# Fitting a nanobody around a loop leucine

Let's begin with a leucine. It sat on a loop of our target, dihydrodipicolinate reductase from Nitratireductor sp., with nanobody side chains gathered around it. Every structure and every effect described here was computed rather than measured.

The target sequence: MWIIRVLTFWLLGTSSLMAAALSEPEMRTVLSGNSIISPDFGCVYYDPSGKSVSVIRSGEKFDGRWIIKDGLYYSNGQCGLTGCTLDGEWPSFTFNRTDGGYTQPVIVIKGNYCEKDGIVS

The starting nanobody: QVQLQESGGGLVQAGGSLRLSCAASGRTDSINSIGWFRKAPGKEREFVAAINWSSGGIYYADSVKGRFAFSRDNAKNTVYLQMNSLKPEDTAVYYCVAKSIIETSSGIIELVDYWGQGTQVTVSS

Folding the sequences together gives this model.
Amino acid sequence: MWIIRVLTFWLLGTSSLMAAALSEPEMRTVLSGNSIISPDFGCVYYDPSGKSVSVIRSGEKFDGRWIIKDGLYYSNGQCGLTGCTLDGEWPSFTFNRTDGGYTQPVIVIKGNYCEKDGIVS
Amino acid sequence: QVQLQESGGGLVQAGGSLRLSCAASGRTDSINSIGWFRKAPGKEREFVAAINWSSGGIYYADSVKGRFAFSRDNAKNTVYLQMNSLKPEDTAVYYCVAKSIIETSSGIIELVDYWGQGTQVTVSS
């Protein structure tokens, strides 16, 4: 007498806990001295001094500034007036503006990728 | 070092329009972004609309997209918020806000906020 155990694997699986936004030190570790890239805008390098360089797909460069204050990222872009949180795990992160109206996935690359070979290659 | 002066608030019926103005003076070359926040009784301050000062890029909160239009007059260092199709939920004190990311003489990077005095917008049903 064979009892077929139907192993219904309840793929209710893991409750995906939404990753909490990075703390200010974690965000600084991810961004400072590193670059972000996105198909939507190109590349941004975050100098540890608080200066930034943005390189758009045409190769045009824009100088800027960045800061992390009270757990929020501020820059010359969409996170300029109201700040953004950063969540995710290396190398894939997402900026989220605190009003909920802006979400920007990015890939983080160590060093100044934007001005090395990224402009031409 | 930046002074902001709002005007154009008032009382309007639902479906009406108002235009807010914010004149910036002083060290306006230091501004990274300028725009509008609003504060309704019992609510946290809410972002409304902003412009990146150098690139001219304009962006809106979702709650006002399609109804509000942000613009700038570079010659007058003035930004405007045209508010159309107003709803009672838009009732708030509207603040012009500018943010600057500056380097101090000691080399420290700071985020500096400049706020106007606010202008009341009241939308009656």

Numbering runs sequentially along each chain, not by an antibody scheme. That leucine was the target's L81, and around it lay the binder's framework residues F37 and F47, A50 from CDR2, and V97 and K99 from CDR3. Further along CDR3, I101, I109 and L111 covered a strand surface around target I67 and Y74. In CDR2, N52 and Y59 hydrogen-bonded to the target backbone at N76 and L81, respectively. Each variant was built from the best design so far and compared with it.

## 1. S33Y and K99R

With S33Y in CDR1 and K99R in CDR3, predicted affinity fell. The serine had rested against target G80, while the tyrosine also hydrogen-bonded to the backbone of S75, N76 and G77. The arginine bonded to the target backbone at G80 and L81 but gave up the lysine's contact with Y74. Binder Y59 lost its bond to L81, and V97 its packing there, so perhaps the larger side chains disturbed more than they added.

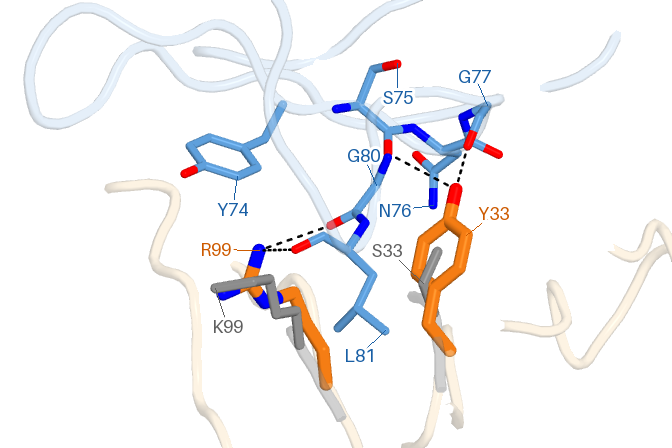
S33Y and K99R, with old side chains gray, new ones orange, and target Y74 to G77, G80 and L81 blue. Throughout, dashed lines are the polar contacts of just the one model drawn; the text follows the consensus of the predictions, so the two can differ.

## 2. N52L and E110P

Pairing N52L in CDR2 with E110P in CDR3 was predicted to be very harmful. The nanobody could no longer be placed reliably, leaving no new contacts to inspect. Leucine cannot make the asparagine's side-chain hydrogen bond to target N76. Binder E110 had only grazed target I67, but proline might have distorted CDR3. Either could have been responsible.

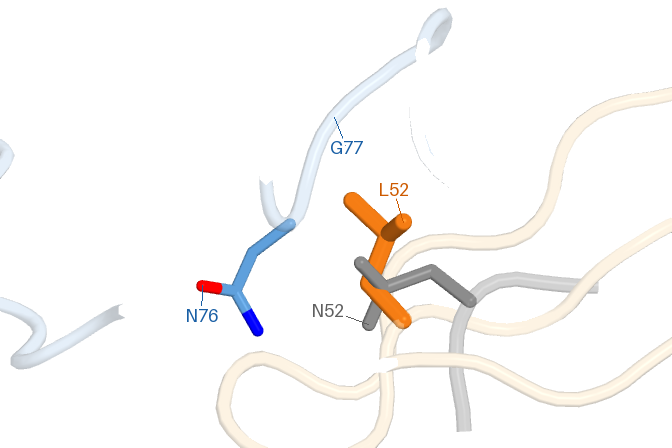
N52L beside target N76 and G77.

## 3. N32Q and Y59L

After N32Q in CDR1 and Y59L in CDR2, the modelled interaction got weaker. The asparagine had hardly reached target N76, whereas glutamine lay against it and bonded to the backbone of R65. Leucine kept the tyrosine's contact with target Q78 but lost R97 and the bond to L81. Binder F47 and V97 also slipped off L81, and these losses plausibly outweighed the gains.

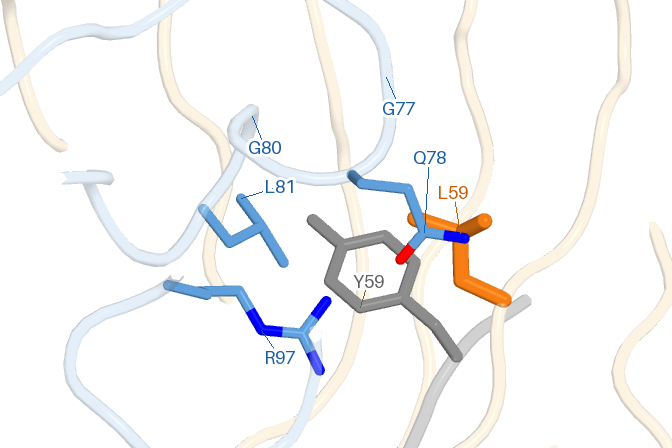
Y59L among target G77, Q78, G80, L81 and R97.

## 4. N32D and I108R

Next came N32D in CDR1 and I108R in CDR3, and predicted affinity rose. Their own contacts didn't explain it: position 32 still just brushed target N76, and neither residue at 108 had a steady partner. Elsewhere, binder E103 gained a salt bridge with target K51, while Y59 lost its bond to target L81 and I101 its contact with W66. Both mutations were carried forward.

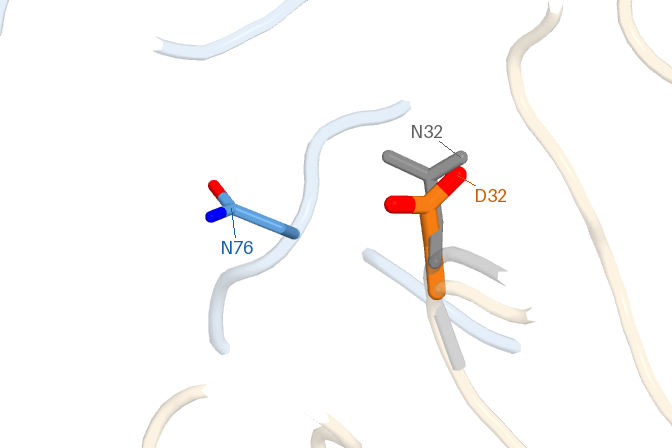
N32D near target N76.

## 5. S33D and G35R

Two CDR1 mutations, S33D and G35R, made the modelled interaction much weaker, and no trustworthy pose emerged. Binder S33 had lain against target G80 and L81, with G35 just at the edge of that leucine. A long, charged arginine may have had no room there, although this pair alone couldn't separate its effect from the aspartate's.

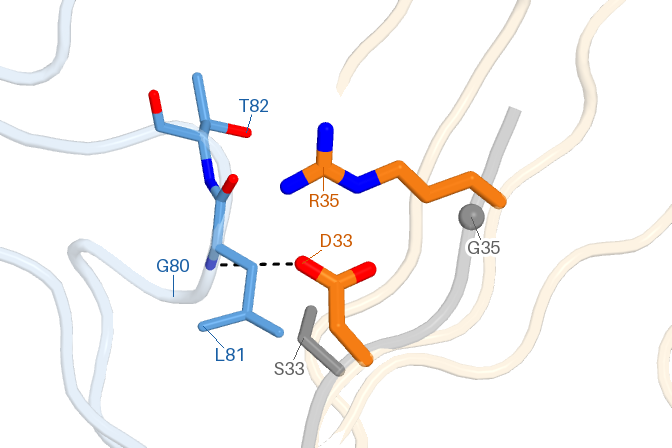
S33D and G35R beside target G80, L81 and T82.

## 6. G35T and I102F

When G35T in CDR1 came with I102F in CDR3, predicted affinity fell sharply. Before and after, position 35 only skimmed target L81, and position 102 only skimmed R65. Their neighbours changed, though. Despite some new contacts, binder F37 came away from target L81, S33 from G80, and I101 from I67. The added bulk may have shifted how the nanobody sat.

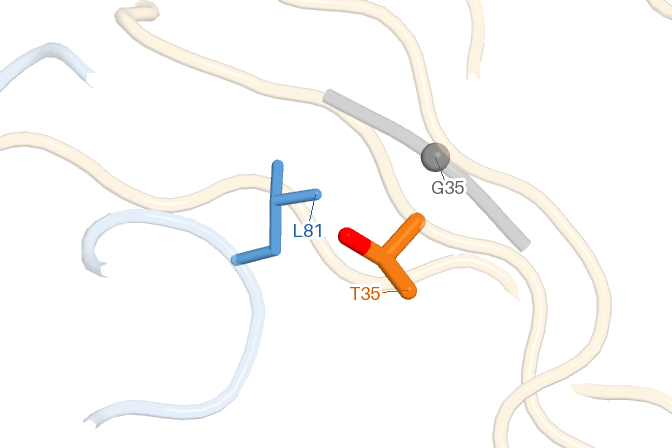
G35T next to target L81.

## 7. Y59F and I101D

Y59F in CDR2 and I101D in CDR3 were together predicted to be strongly harmful. The isoleucine had covered target R65, I67, Y74 and S75, with a backbone hydrogen bond to R65. Aspartate formed a salt bridge with R65 but lost that bond and the rest of the patch. Meanwhile, the ring at binder position 59 moved from target R97 to G77 and Q78. A charge pair was probably a poor trade for nonpolar packing, though neither mutation was tested alone.

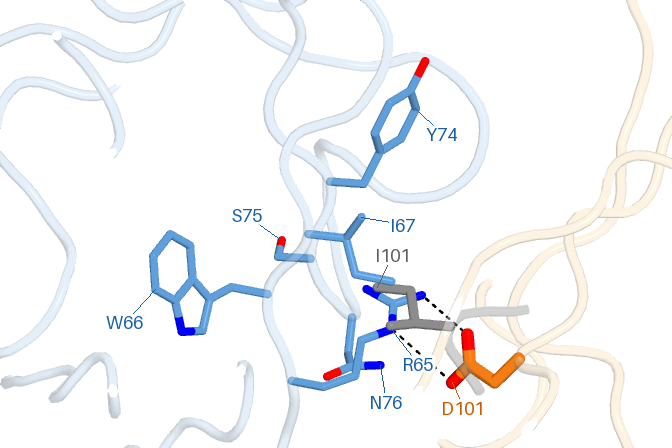
I101D facing target R65, W66, I67, Y74, S75 and N76.

## 8. G35S

G35S, on its own in CDR1, left the modelled interaction far weaker. Glycine had made only glancing contact with target L81, yet serine gave no dependable pose at all. The likely lesson is that glycine left room for the leucine, or allowed a backbone shape that other residues resist. Either would also fit the arginine and threonine variants.

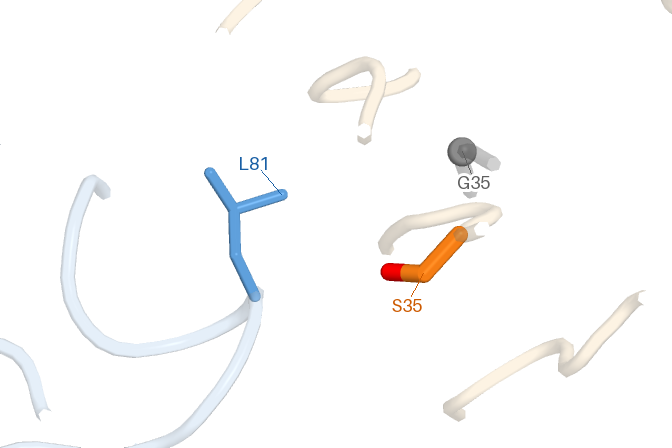
G35S alongside target L81.

## 9. D32Q and G35E

With D32Q and G35E, both in CDR1, predicted affinity dropped steeply. The old residues had lightly touched target N76 and L81, respectively, and the new ones couldn't be positioned with confidence. Glutamine at binder position 32 had allowed a pose in variant 3, so suspicion fell mainly on losing the glycine.

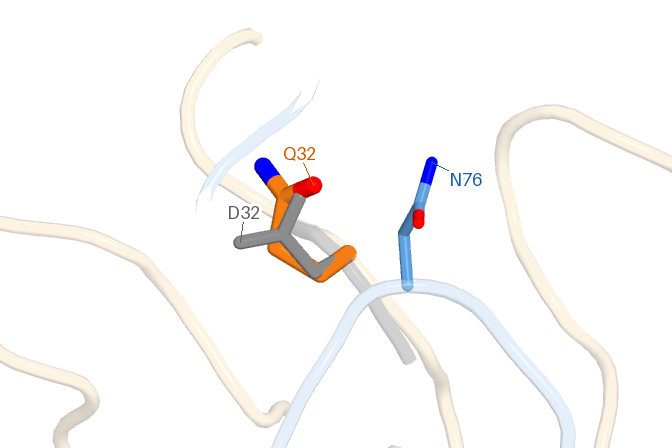
D32Q near target N76, with the variant laid onto the earlier design's pose.

## 10. S33V and I101V

S33V in CDR1 and I101V in CDR3 were predicted to be harmful as a pair. Both valines kept the old contacts, with position 33 adding target N76 and position 101 adding W66, so the contacts offered no explanation. Possibly the shorter side chain at 101 filled its patch less well, or a branched, nonpolar residue at 33 suited the target loop poorly.

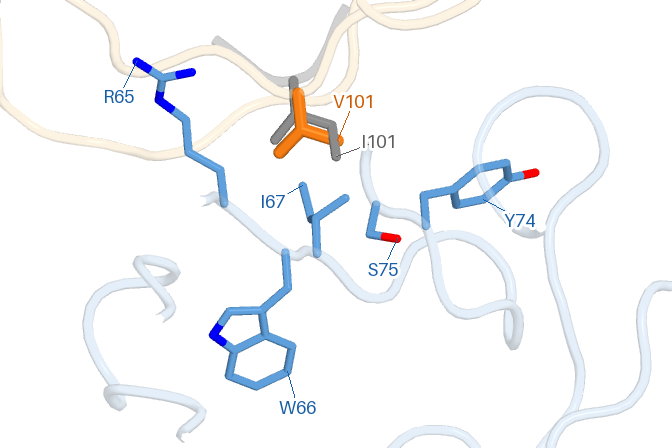
I101V against target R65, W66, I67, Y74 and S75.

## 11. R108V

The CDR3 mutation R108V was predicted to be harmless, with essentially no change. Neither side chain made lasting contact with the target. That suggested the arginine had mattered little in variant 4, and pointed indirectly to N32D. The best design so far kept R108.

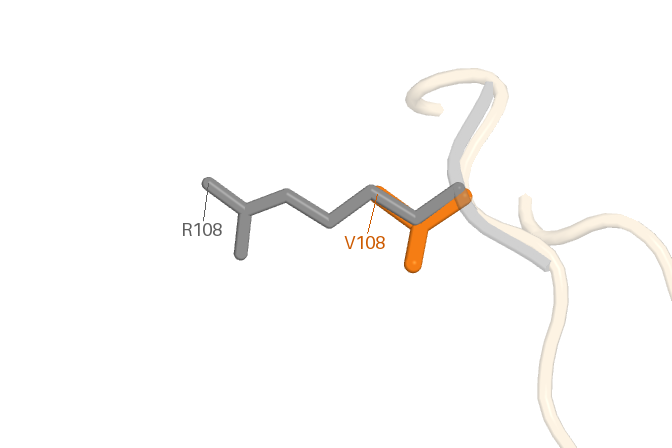
R108V, with no target residue close enough to be drawn.

## 12. S54P and L111Q

Combining S54P in CDR2 with L111Q in CDR3 greatly weakened the modelled interaction. Proline settled against target N76, which serine had scarcely met. Glutamine stayed on target I67 and Y74 but lost the leucine's contact with K69, and binder E103 lost its salt bridge to target K51. A polar amide may have suited that nonpolar surface badly, or proline may have strained CDR2.

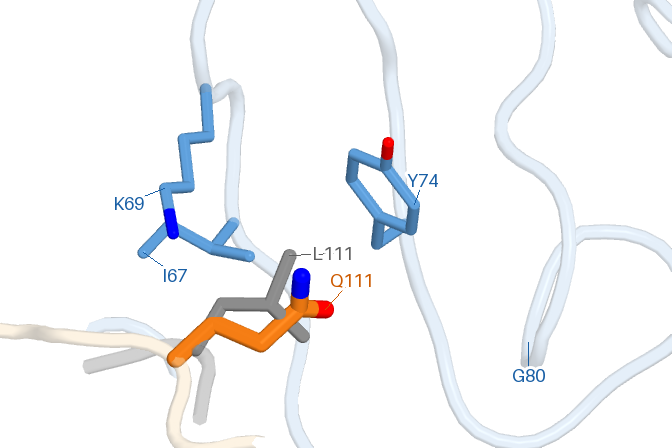
L111Q beside target I67, K69, Y74 and G80.

## 13. S33D and I101L

With S33D in CDR1 and I101L in CDR3, the modelled interaction got stronger. Aspartate lay against target G80 and L81, as serine had. Leucine preserved the isoleucine's contacts, including the backbone bond to target R65, and added W66. Valine had reached W66 too, so any benefit at 101 more likely came from leucine's shape. The credit couldn't be divided, and both mutations were kept. This also made G35R the likelier problem in variant 5.

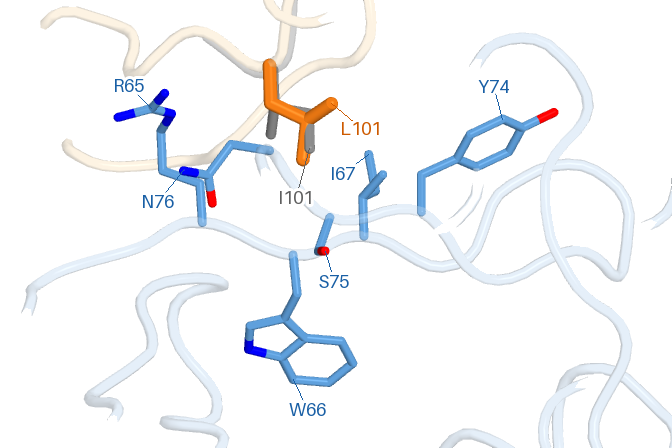
I101L among target R65, W66, I67, Y74, S75 and N76.

## 14. I34V

I34V in CDR1 left predicted affinity about where it was. Isoleucine and valine both made only marginal contact with target L81, so trimming the side chain apparently cost the interface little. The best design so far retained I34.

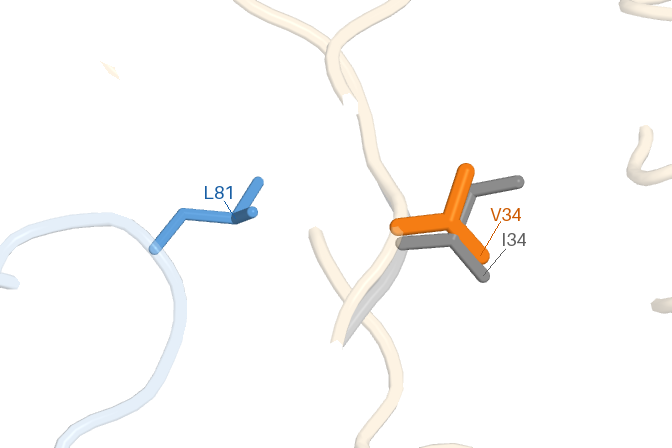
I34V near target L81.

## 15. D113F

The CDR3 mutation D113F was predicted to be helpful. Aspartate had no consistent target partner, whereas phenylalanine packed against both Y74 and L81. Binder K99 came off L81 and gained hydrogen bonds to the target backbone at S75 and G80. The gain belonged to this single mutation, probably because an aromatic ring joined the strand patch to the loop leucine.

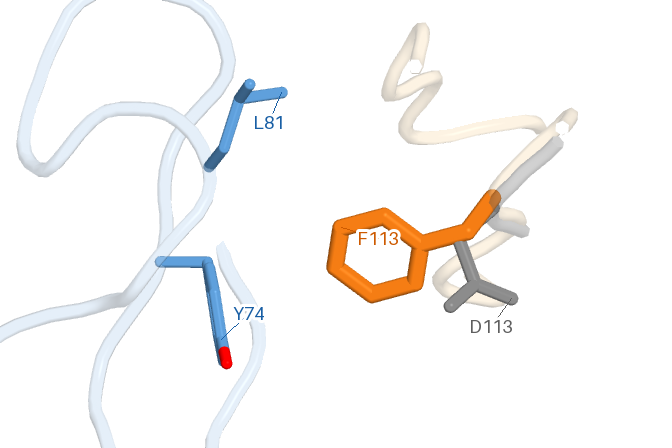
D113F with target Y74 and L81.

## What this target wanted

The best design overall was variant 15, carrying N32D, S33D, I101L, I108R and D113F. Its predicted affinity was far above that of the start, and its interface was modelled with confidence.

Its sequence: QVQLQESGGGLVQAGGSLRLSCAASGRTDSIDDIGWFRKAPGKEREFVAAINWSSGGIYYADSVKGRFAFSRDNAKNTVYLQMNSLKPEDTAVYYCVAKSLIETSSGRIELVFYWGQGTQVTVSS

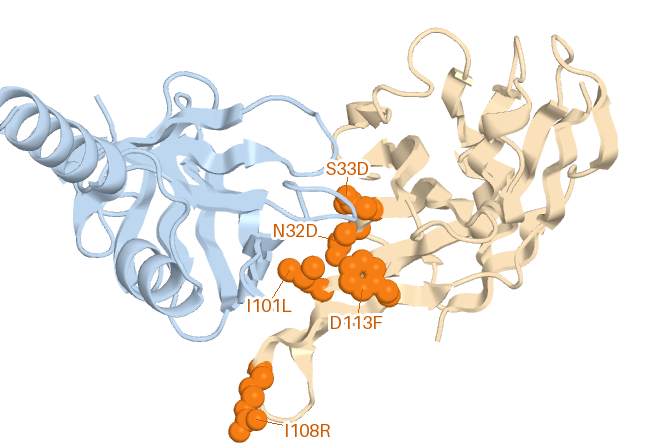
The whole final complex, target pale blue and binder pale orange, with side chains that differ from the start as orange spheres.

So we return to the leucine. The predictions favored a nonpolar cradle for target L81, made from binder F37, A50 and an aromatic F113, with glycine kept at 35. On the strand surface around target I67 and Y74, they favored leucines at binder positions 101 and 111.

Polar residues completed the final model. Binder N52 and K99 hydrogen-bonded to the target backbone, D32 and E103 formed salt bridges with target R65 and K51, D33 lay on target G80 and L81, and Y59 rested against target R97. Binder positions 34 and 108 both tolerated valine.

The clearest thing to avoid was a side chain at binder position 35. The predictions also disfavored polar residues at 101 or 111 and the replacements tried for N52, Y59 and K99, although that evidence came only from paired mutations.